# Mutants of a minibinder against a bacterial antibiotic biosynthesis monooxygenase

The target is a bacterial antibiotic biosynthesis monooxygenase.

Target sequence: MIVRISEIEVYPEYLEEYLKFAVEVAEDSVQKESGVVSIYPMMLISDNHQIRILEIYENQEAYKNHIASKHFQKYKQGTLHMVKSLNLVDTYQLSEENFKRIFKKSKSIK

Starting binder sequence: NRQRSRQRQRQRERRMPRILAKYLPAIRAMIARVKNSDDPSYDALFAEVIKFSDAVAPKEGFDDDDYLMLVTGIVMIAEQ

Predicted starting complex, target first:
């Protein structure tokens, strides 16, 4: 399992437009890719140009499929000029059993 | 450290154009093969891009941020 936080700084003049791209790719990714457990964009209260994305992939293959996907590339290429900096912060989960108990895909259809 | 992270980002941005230029003939050949194949879909292209990137990244000592930039750069070339 890959657990990652993307740290993104957005140029002020592009913030509103960037947020539309970020929400769209987050929804598309979770809905279209079974290997994407979470893409959850957030913004710092203290600095609304600082975006944090909680990214959770089942494995390395799921991550590679995600970055090669059409919806991700639409986001990435469409926002290249909006992003001042990007940093991928690797983490690890503290407990696999804790994760299983708290991370259920929202609103099982069945 | 934010200062180290910004420095690594700027280094990546300077390095990646040179890497793409180094591999450009092979990248163009790969893109042409997919476009002229029986299956010129985005899925077929992206599978070849990942295969190519997996071969290049170890040779260049890429981390995950470099890998993402490489994949994106190749896809951008393919869409020109």
């Amino acid at each position: 399992m890959i657990v990652r936080i993307s740290e993104i700084e957005v140029y002020p003049e592009y913030l509103e437009e960037y947020l539309k791209f970020a929400v769209e790719v987050a929804e598309d990714s979770v809905q279209k890719e079974s290997g994407v457990v979470s893409i959850y964009p957030m913004m710092l209260i203290s600095d609304n140009h600082q975006i944090r994305i909680l990214e959770i992939y089942e494995n390395q293959e799921a991550y590679k499929n995600h970055i090669a996907s059409k919806h991700f590339q639409k986001y990435k290429q469409g926002t290249l000029h909006m992003v001042k900096s990007l940093n991928l912060v690797d983490t690890y989960q503290l407990s696999e059993e804790n994760f299983k108990r708290i991370f259920k895909k929202s609103k099982s259809i069945k | 450290n934010r200062q180290r992270s910004r420095q690594r980002q700027r280094q990546r941005e300077r390095r990646m154009p040179r890497i793409l230029a180094k591999y450009l003939p092979a990248i163009r050949a790969m893109i042409a093969r997919v476009k002229n194949s029986d299956d010129p879909s985005y899925d077929a292209l992206f599978a070849e891009v990942i295969k190519f990137s997996d071969a290049v990244a170890p040779k260049e000592g890429f981390d995950d941020d470099d890998y993402l930039m490489l994949v994106t750069g190749i896809v951008m070339i393919a869409e020109q």

All structures and binding effects described here are predicted by computation; none is measured.

## D64N and D65R

The starting binder is our first template, the best design so far. In its helix 3, D64 forms a salt bridge with target R4 but lies near the like-charged target D90, while D65 rests against target L88. With D64N and D65R, predicted binding deteriorates, so the template stays.

The mutant cannot be placed reliably on the target. Trading two negative charges for a positive one near target R4 may be unfavorable, though neither mutation is tested alone.

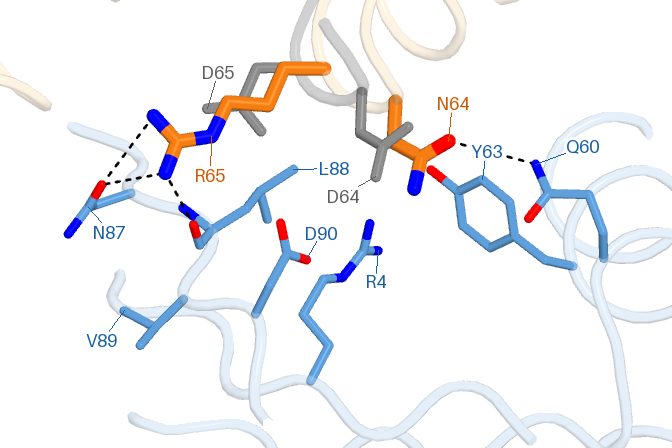
D64N and D65R near target R4, L88 and D90, with old side chains gray, new ones orange and target residues blue. Here and below, any dashes link polar atoms that lie close in one sampled model; the text counts only contacts that most of the models share.

## D54W

Binder D54, in helix 2, makes a salt bridge with target K64. D54W is predicted to hurt binding badly and is set aside.

No dependable bound structure emerges. Tryptophan cannot pair with the lysine's charge as aspartate does, and its large ring may be hard to accommodate here.

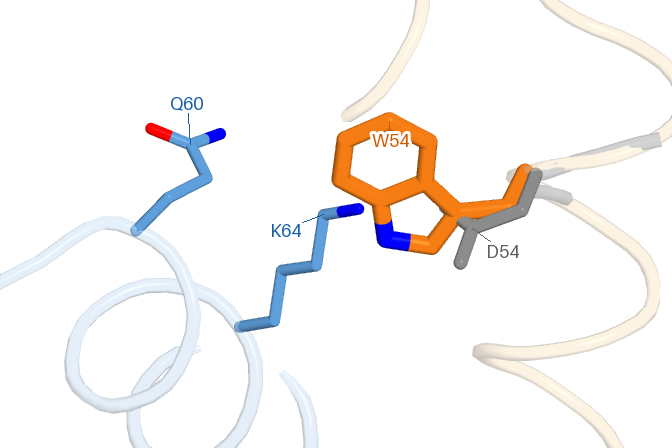
D54W laid onto the template's pose, beside target Q60 and K64.

## S5Q and L68E

Binder S5, in helix 1, hydrogen-bonds to target N87, and binder L68, in helix 3, lies against target I67, F72 and K76. With S5Q and L68E, the binder is predicted to hold the target more tightly. This mutant becomes the template.

Q5 now simply leans on target N87. E68 keeps the contacts with target I67 and F72, hydrogen-bonds to Y63 and forms a salt bridge with K76. Glutamate plausibly suits this mixed site by offering both a short hydrocarbon stem and a polar tip, although S5Q may share the credit.

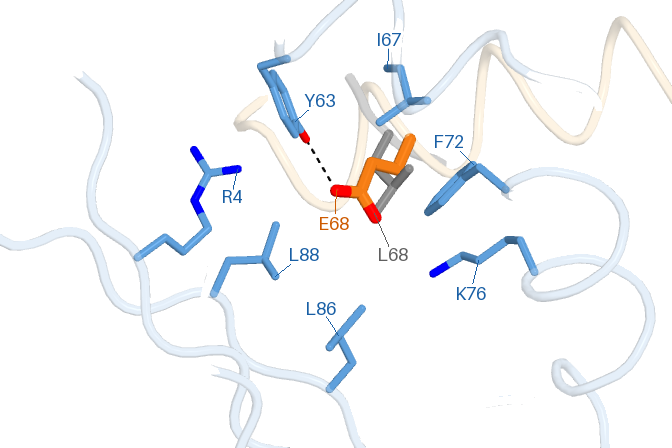
L68E among target Y63, I67, F72 and K76.

## F46L and E79M

Binder F46, in helix 2, covers target A68, S69 and K70, while binder E79, near the end of helix 3, only grazes target Q77. F46L with E79M weakens modelled binding relative to the template, and neither is kept.

L46 reaches only target A68, and M79 finds no lasting partner. The cost could come from leucine's branched shape or from losing a polar group near target Q77; the pair does not tell us which.

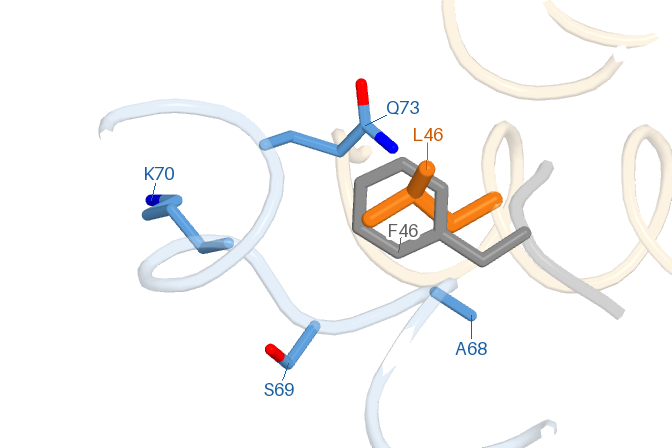
F46L beside target A68, S69 and K70.

## M76L

Binder M76, in helix 3, rests on target Q77. M76L is computed to hurt binding, so methionine stays.

L76 touches the same glutamine, so the contacts do not explain the loss. Perhaps the longer, flexible methionine follows this surface better.

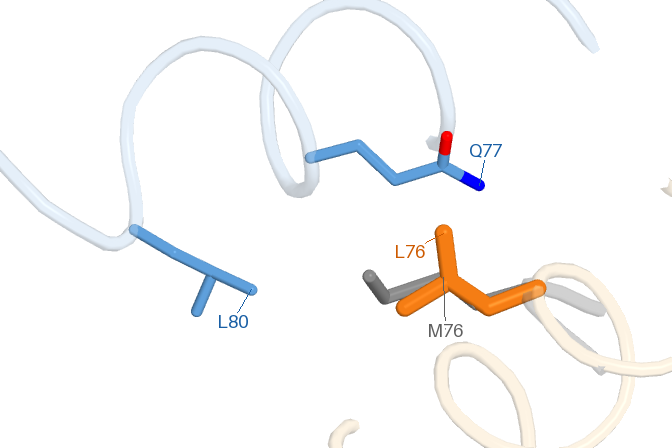
M76L beside target Q77 and L80.

## D54W and Y67V

Binder D54 pairs with target K64, and binder Y67, in helix 3, lies across target K64 and I67. With D54W and Y67V, the binder is expected to bind far less tightly. The template is unchanged.

W54 presses against target Y63, K64 and I67, while V67 hardly reaches I67. The whole binder shifts, moving its Y42 from target K70 to Q77. Since D54W is very costly alone, its bulk could account for this result, leaving the effect of Y67V unclear.

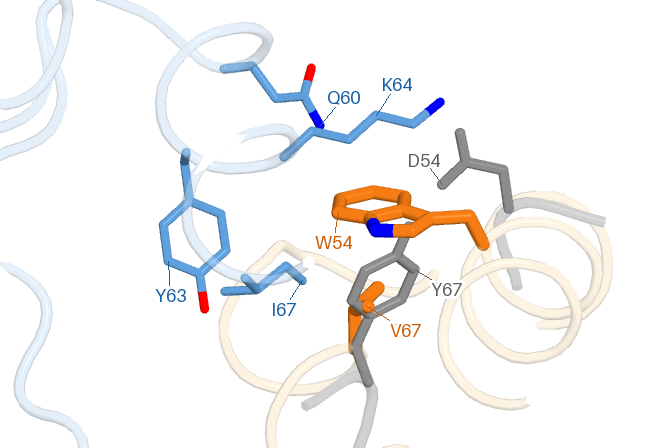
D54W and Y67V near target Y63, K64 and I67.

## Q9R and D65Q

Binder Q9, in helix 1, touches target S85, and binder D65 touches L88 on the same target strand. Q9R with D65Q improves predicted binding, and both mutations enter the template.

R9 still contacts target S85. Q65 stays against target L88 and adds a hydrogen bond to the backbone of L86. Elsewhere, binder V71 and M76 regain contact with target I67 and L80, respectively. The longer, neutral glutamine probably suits the exposed strand backbone, but its contribution is not separated from that of R9.

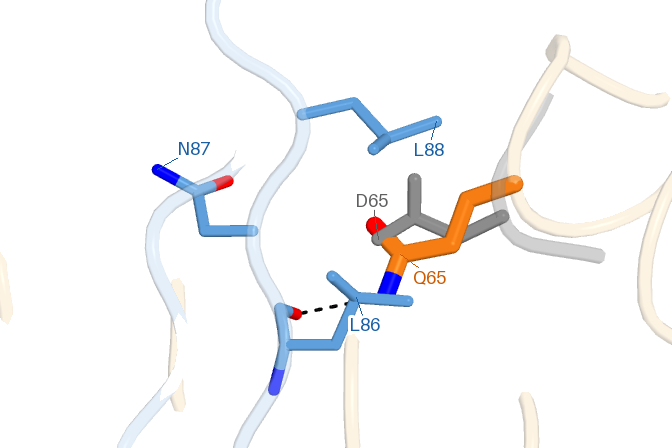
D65Q alongside target L86, N87 and L88.

## D54Y and T72W

Binder D54 has its salt bridge to target K64. Binder T72, in helix 3, hydrogen-bonds to target Q73 and touches K76. In the calculation, D54Y with T72W hurts binding severely, and both are dropped.

The mutant's position on the target is uncertain. Each mutation replaces a small polar residue with a large aromatic one, so crowding at either site is plausible.

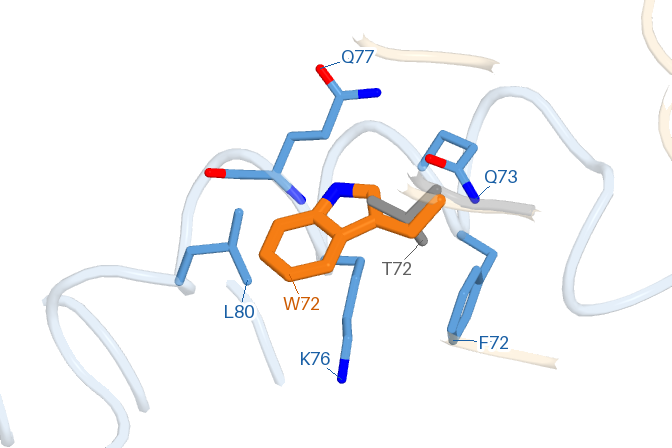
T72W laid onto the template's pose, near target Q73, K76 and Q77.

## I50T and E79M

Binder I50, in helix 2, sits against target K64 and A68, and in this template binder E79 hydrogen-bonds to target Q77. With I50T and E79M, the modelled binder holds on far less tightly, so the template stands.

T50 only brushes target A68, and M79 again makes no stable contact. The smaller, more polar threonine probably gives up useful hydrophobic packing, and the missing bond to target Q77 may add to the loss.

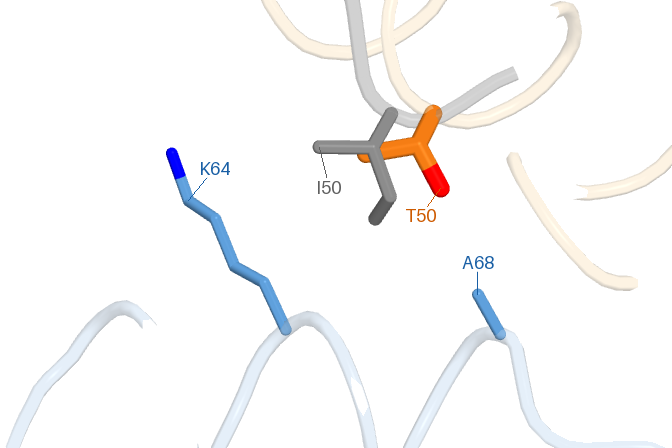
I50T beside target K64 and A68.

## Q65E and M76F

Binder Q65 bonds to the backbone of target L86 and touches L88, while binder M76 spans target Q77 and L80. Predicted binding deteriorates sharply with Q65E and M76F, and neither is carried forward.

E65 keeps target L88 but loses the backbone bond, perhaps because a carboxylate has no hydrogen to donate. F76 touches only target Q77, and binder E79 loses its bond to that residue. Either mutation could be responsible.

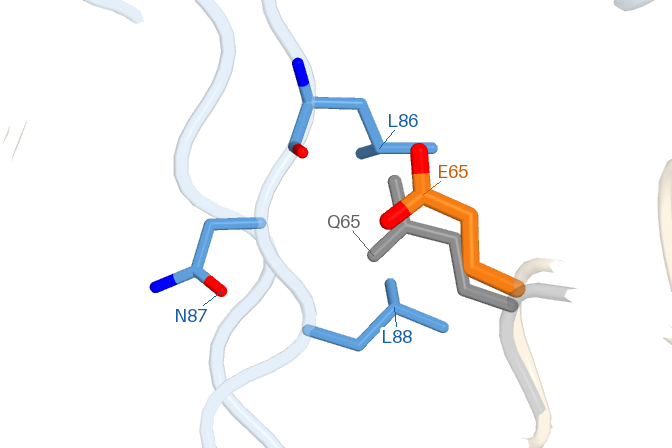
Q65E alongside target L86, N87 and L88.

## F46A

The ring of binder F46 lies over target A68, S69 and K70. F46A is predicted to help binding, and this mutant becomes the template.

A46 touches only target A68, but binder Y42 now hydrogen-bonds to that residue's backbone and settles against target S69. Binder R9 also gains a bond to the backbone of target K84. Removing the ring may let neighboring residues seat better, outweighing the packing lost.

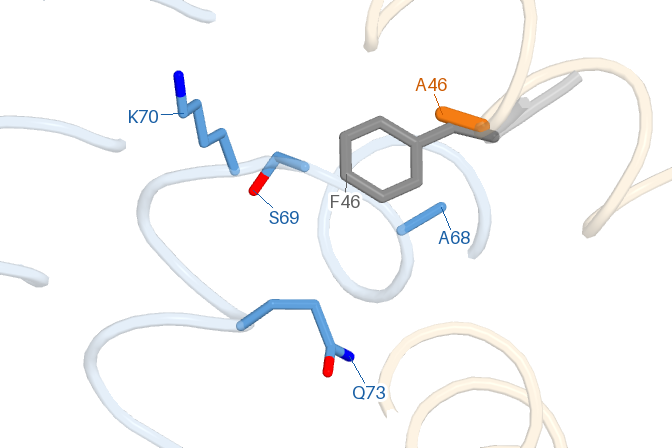
F46A beside target A68, S69 and K70.

## E68M and M76L

Binder E68 bonds to target Y63, pairs with K76 and touches I67 and F72; binder M76 rests on target Q77. With E68M and M76L, the binder is expected to bind much less tightly, and the template is retained.

No trustworthy bound arrangement is found. M76L is already unfavorable alone, and methionine at 68 probably compounds this because it lacks glutamate's polar tip.

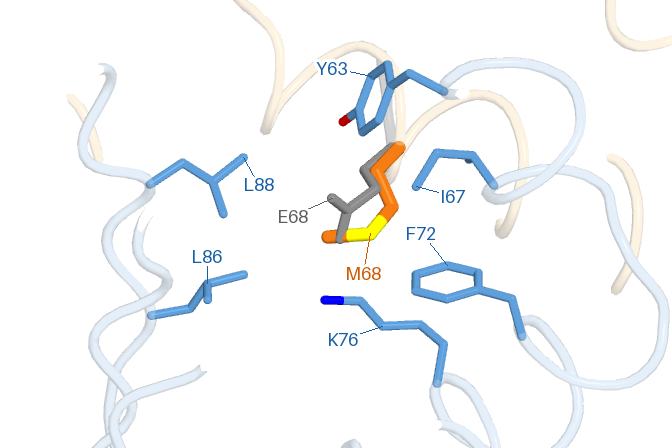
E68M laid onto the template's pose, among target Y63, I67, F72 and K76.

## E68Y

Here binder E68, with its polar links to target Y63 and K76, is mutated alone. Under E68Y, computed binding falls far below the template's, so glutamate stays.

Y68 contacts target I67, K76, L86 and L88 and hydrogen-bonds to K76. However, the salt bridge, the bond to target Y63 and the contact with F72 are gone. The site seems to prefer glutamate's size and chemistry to broader aromatic packing.

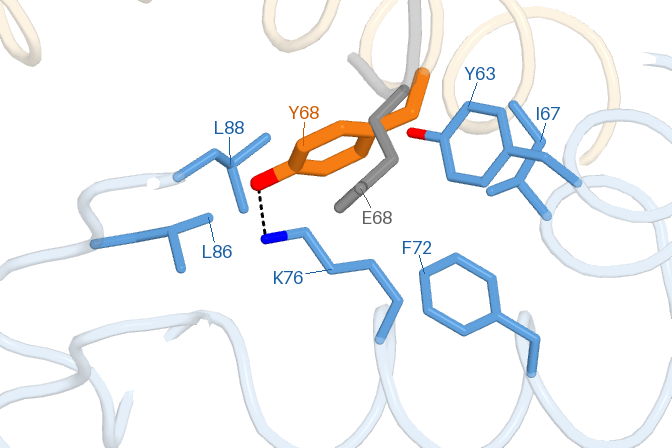
E68Y among target Y63, I67, K76, L86 and L88.

## E68P and M76Q

Binder E68 bridges target Y63 and K76, and binder M76 meets target Q77 two helical turns later. E68P with M76Q is modelled to hurt binding greatly, and neither is adopted.

The mutant has no well-defined placement on the target. Proline removes the carboxylate and may distort helix 3, which carries much of the interface. The share due to M76Q is unknown.

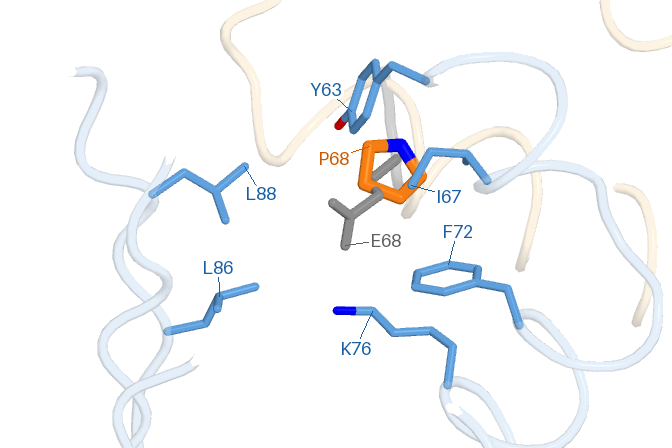
E68P laid onto the template's pose, near target Y63, I67, F72 and K76.

## Y67D and E79Q

Binder Y67 leans on target K64, and binder E79 hydrogen-bonds to target Q77. With Y67D and E79Q, the binder is predicted to bind about as tightly as the template, which remains in place.

D67 still touches target K64 and adds a salt bridge to it, while Q79 preserves the bond to target Q77. Binder S53 and D64 also gain hydrogen bonds. These polar contacts may offset the loss of the ring.

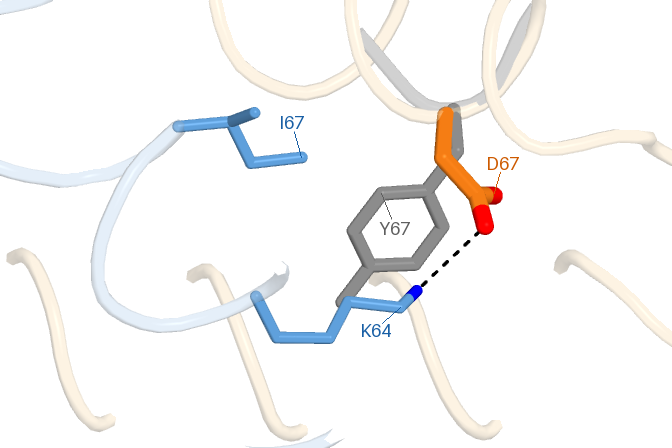
Y67D beside target K64 and I67.

## D54S and E79K

Binder D54 touches and pairs with target K64, while binder E79 bonds to target Q77. Predicted binding holds roughly steady with D54S and E79K, and the template is kept.

S54 hydrogen-bonds to target K64, and K79 to target Q77, suggesting that neither position strictly needs a negative charge. Binder E68 loses its salt bridge to target K76 but gains packing against Y63, so that bridge alone is unlikely to explain glutamate's value.

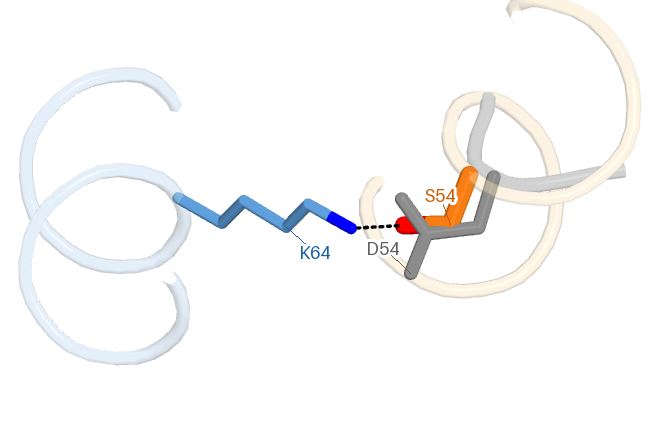
D54S beside target K64.

## The final design and what the target favors

The best design carries S5Q, Q9R, F46A, D65Q and L68E. Its predicted binding is far better than that of the starting binder, and its interface is modelled with confidence.

Final binder sequence: NRQRQRQRRRQRERRMPRILAKYLPAIRAMIARVKNSDDPSYDALAAEVIKFSDAVAPKEGFDDQDYEMLVTGIVMIAEQ

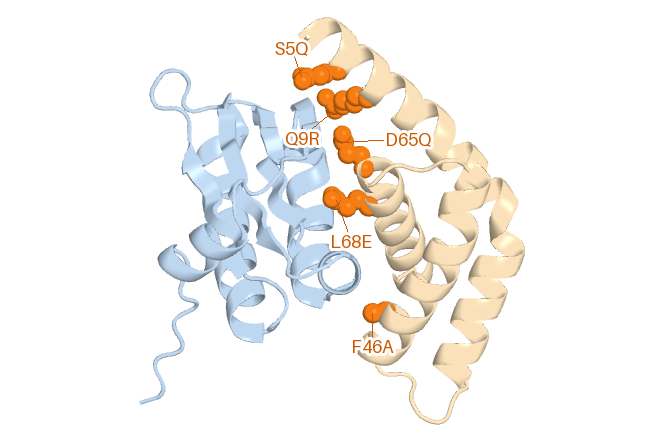
The final complex, with the target pale blue, the binder pale orange and side chains that differ from the start as orange spheres.

Along binder helix 3, the predictions favor glutamate at 68, reaching target Y63 and K76 while lying against I67 and F72. They also favor methionine over leucine at 76, against target Q77. Paired mutations give less direct support for glutamine at 65 beside the target strand, aspartate at 64 near target R4, and threonine at 72 near target Q73. Position 79 seems to need only a hydrogen-bonding partner for target Q77, and position 67 accepts tyrosine or aspartate beside target K64.

In binder helix 2, the predictions favor a small alanine at 46, with Y42 reaching the target backbone, and probably a hydrophobic isoleucine at 50. Position 54 suits a small polar residue facing target K64. In helix 1, arginine at 9 bonds to the backbone of target K84, although its effect is never isolated.

The changes to avoid, by these predictions, are large aromatics at binder position 54 and replacement of E68 with tyrosine, methionine or proline. Mutants with tryptophan at 72, arginine or glutamate at 65, or methionine at 79 also fare poorly, though always alongside a second mutation.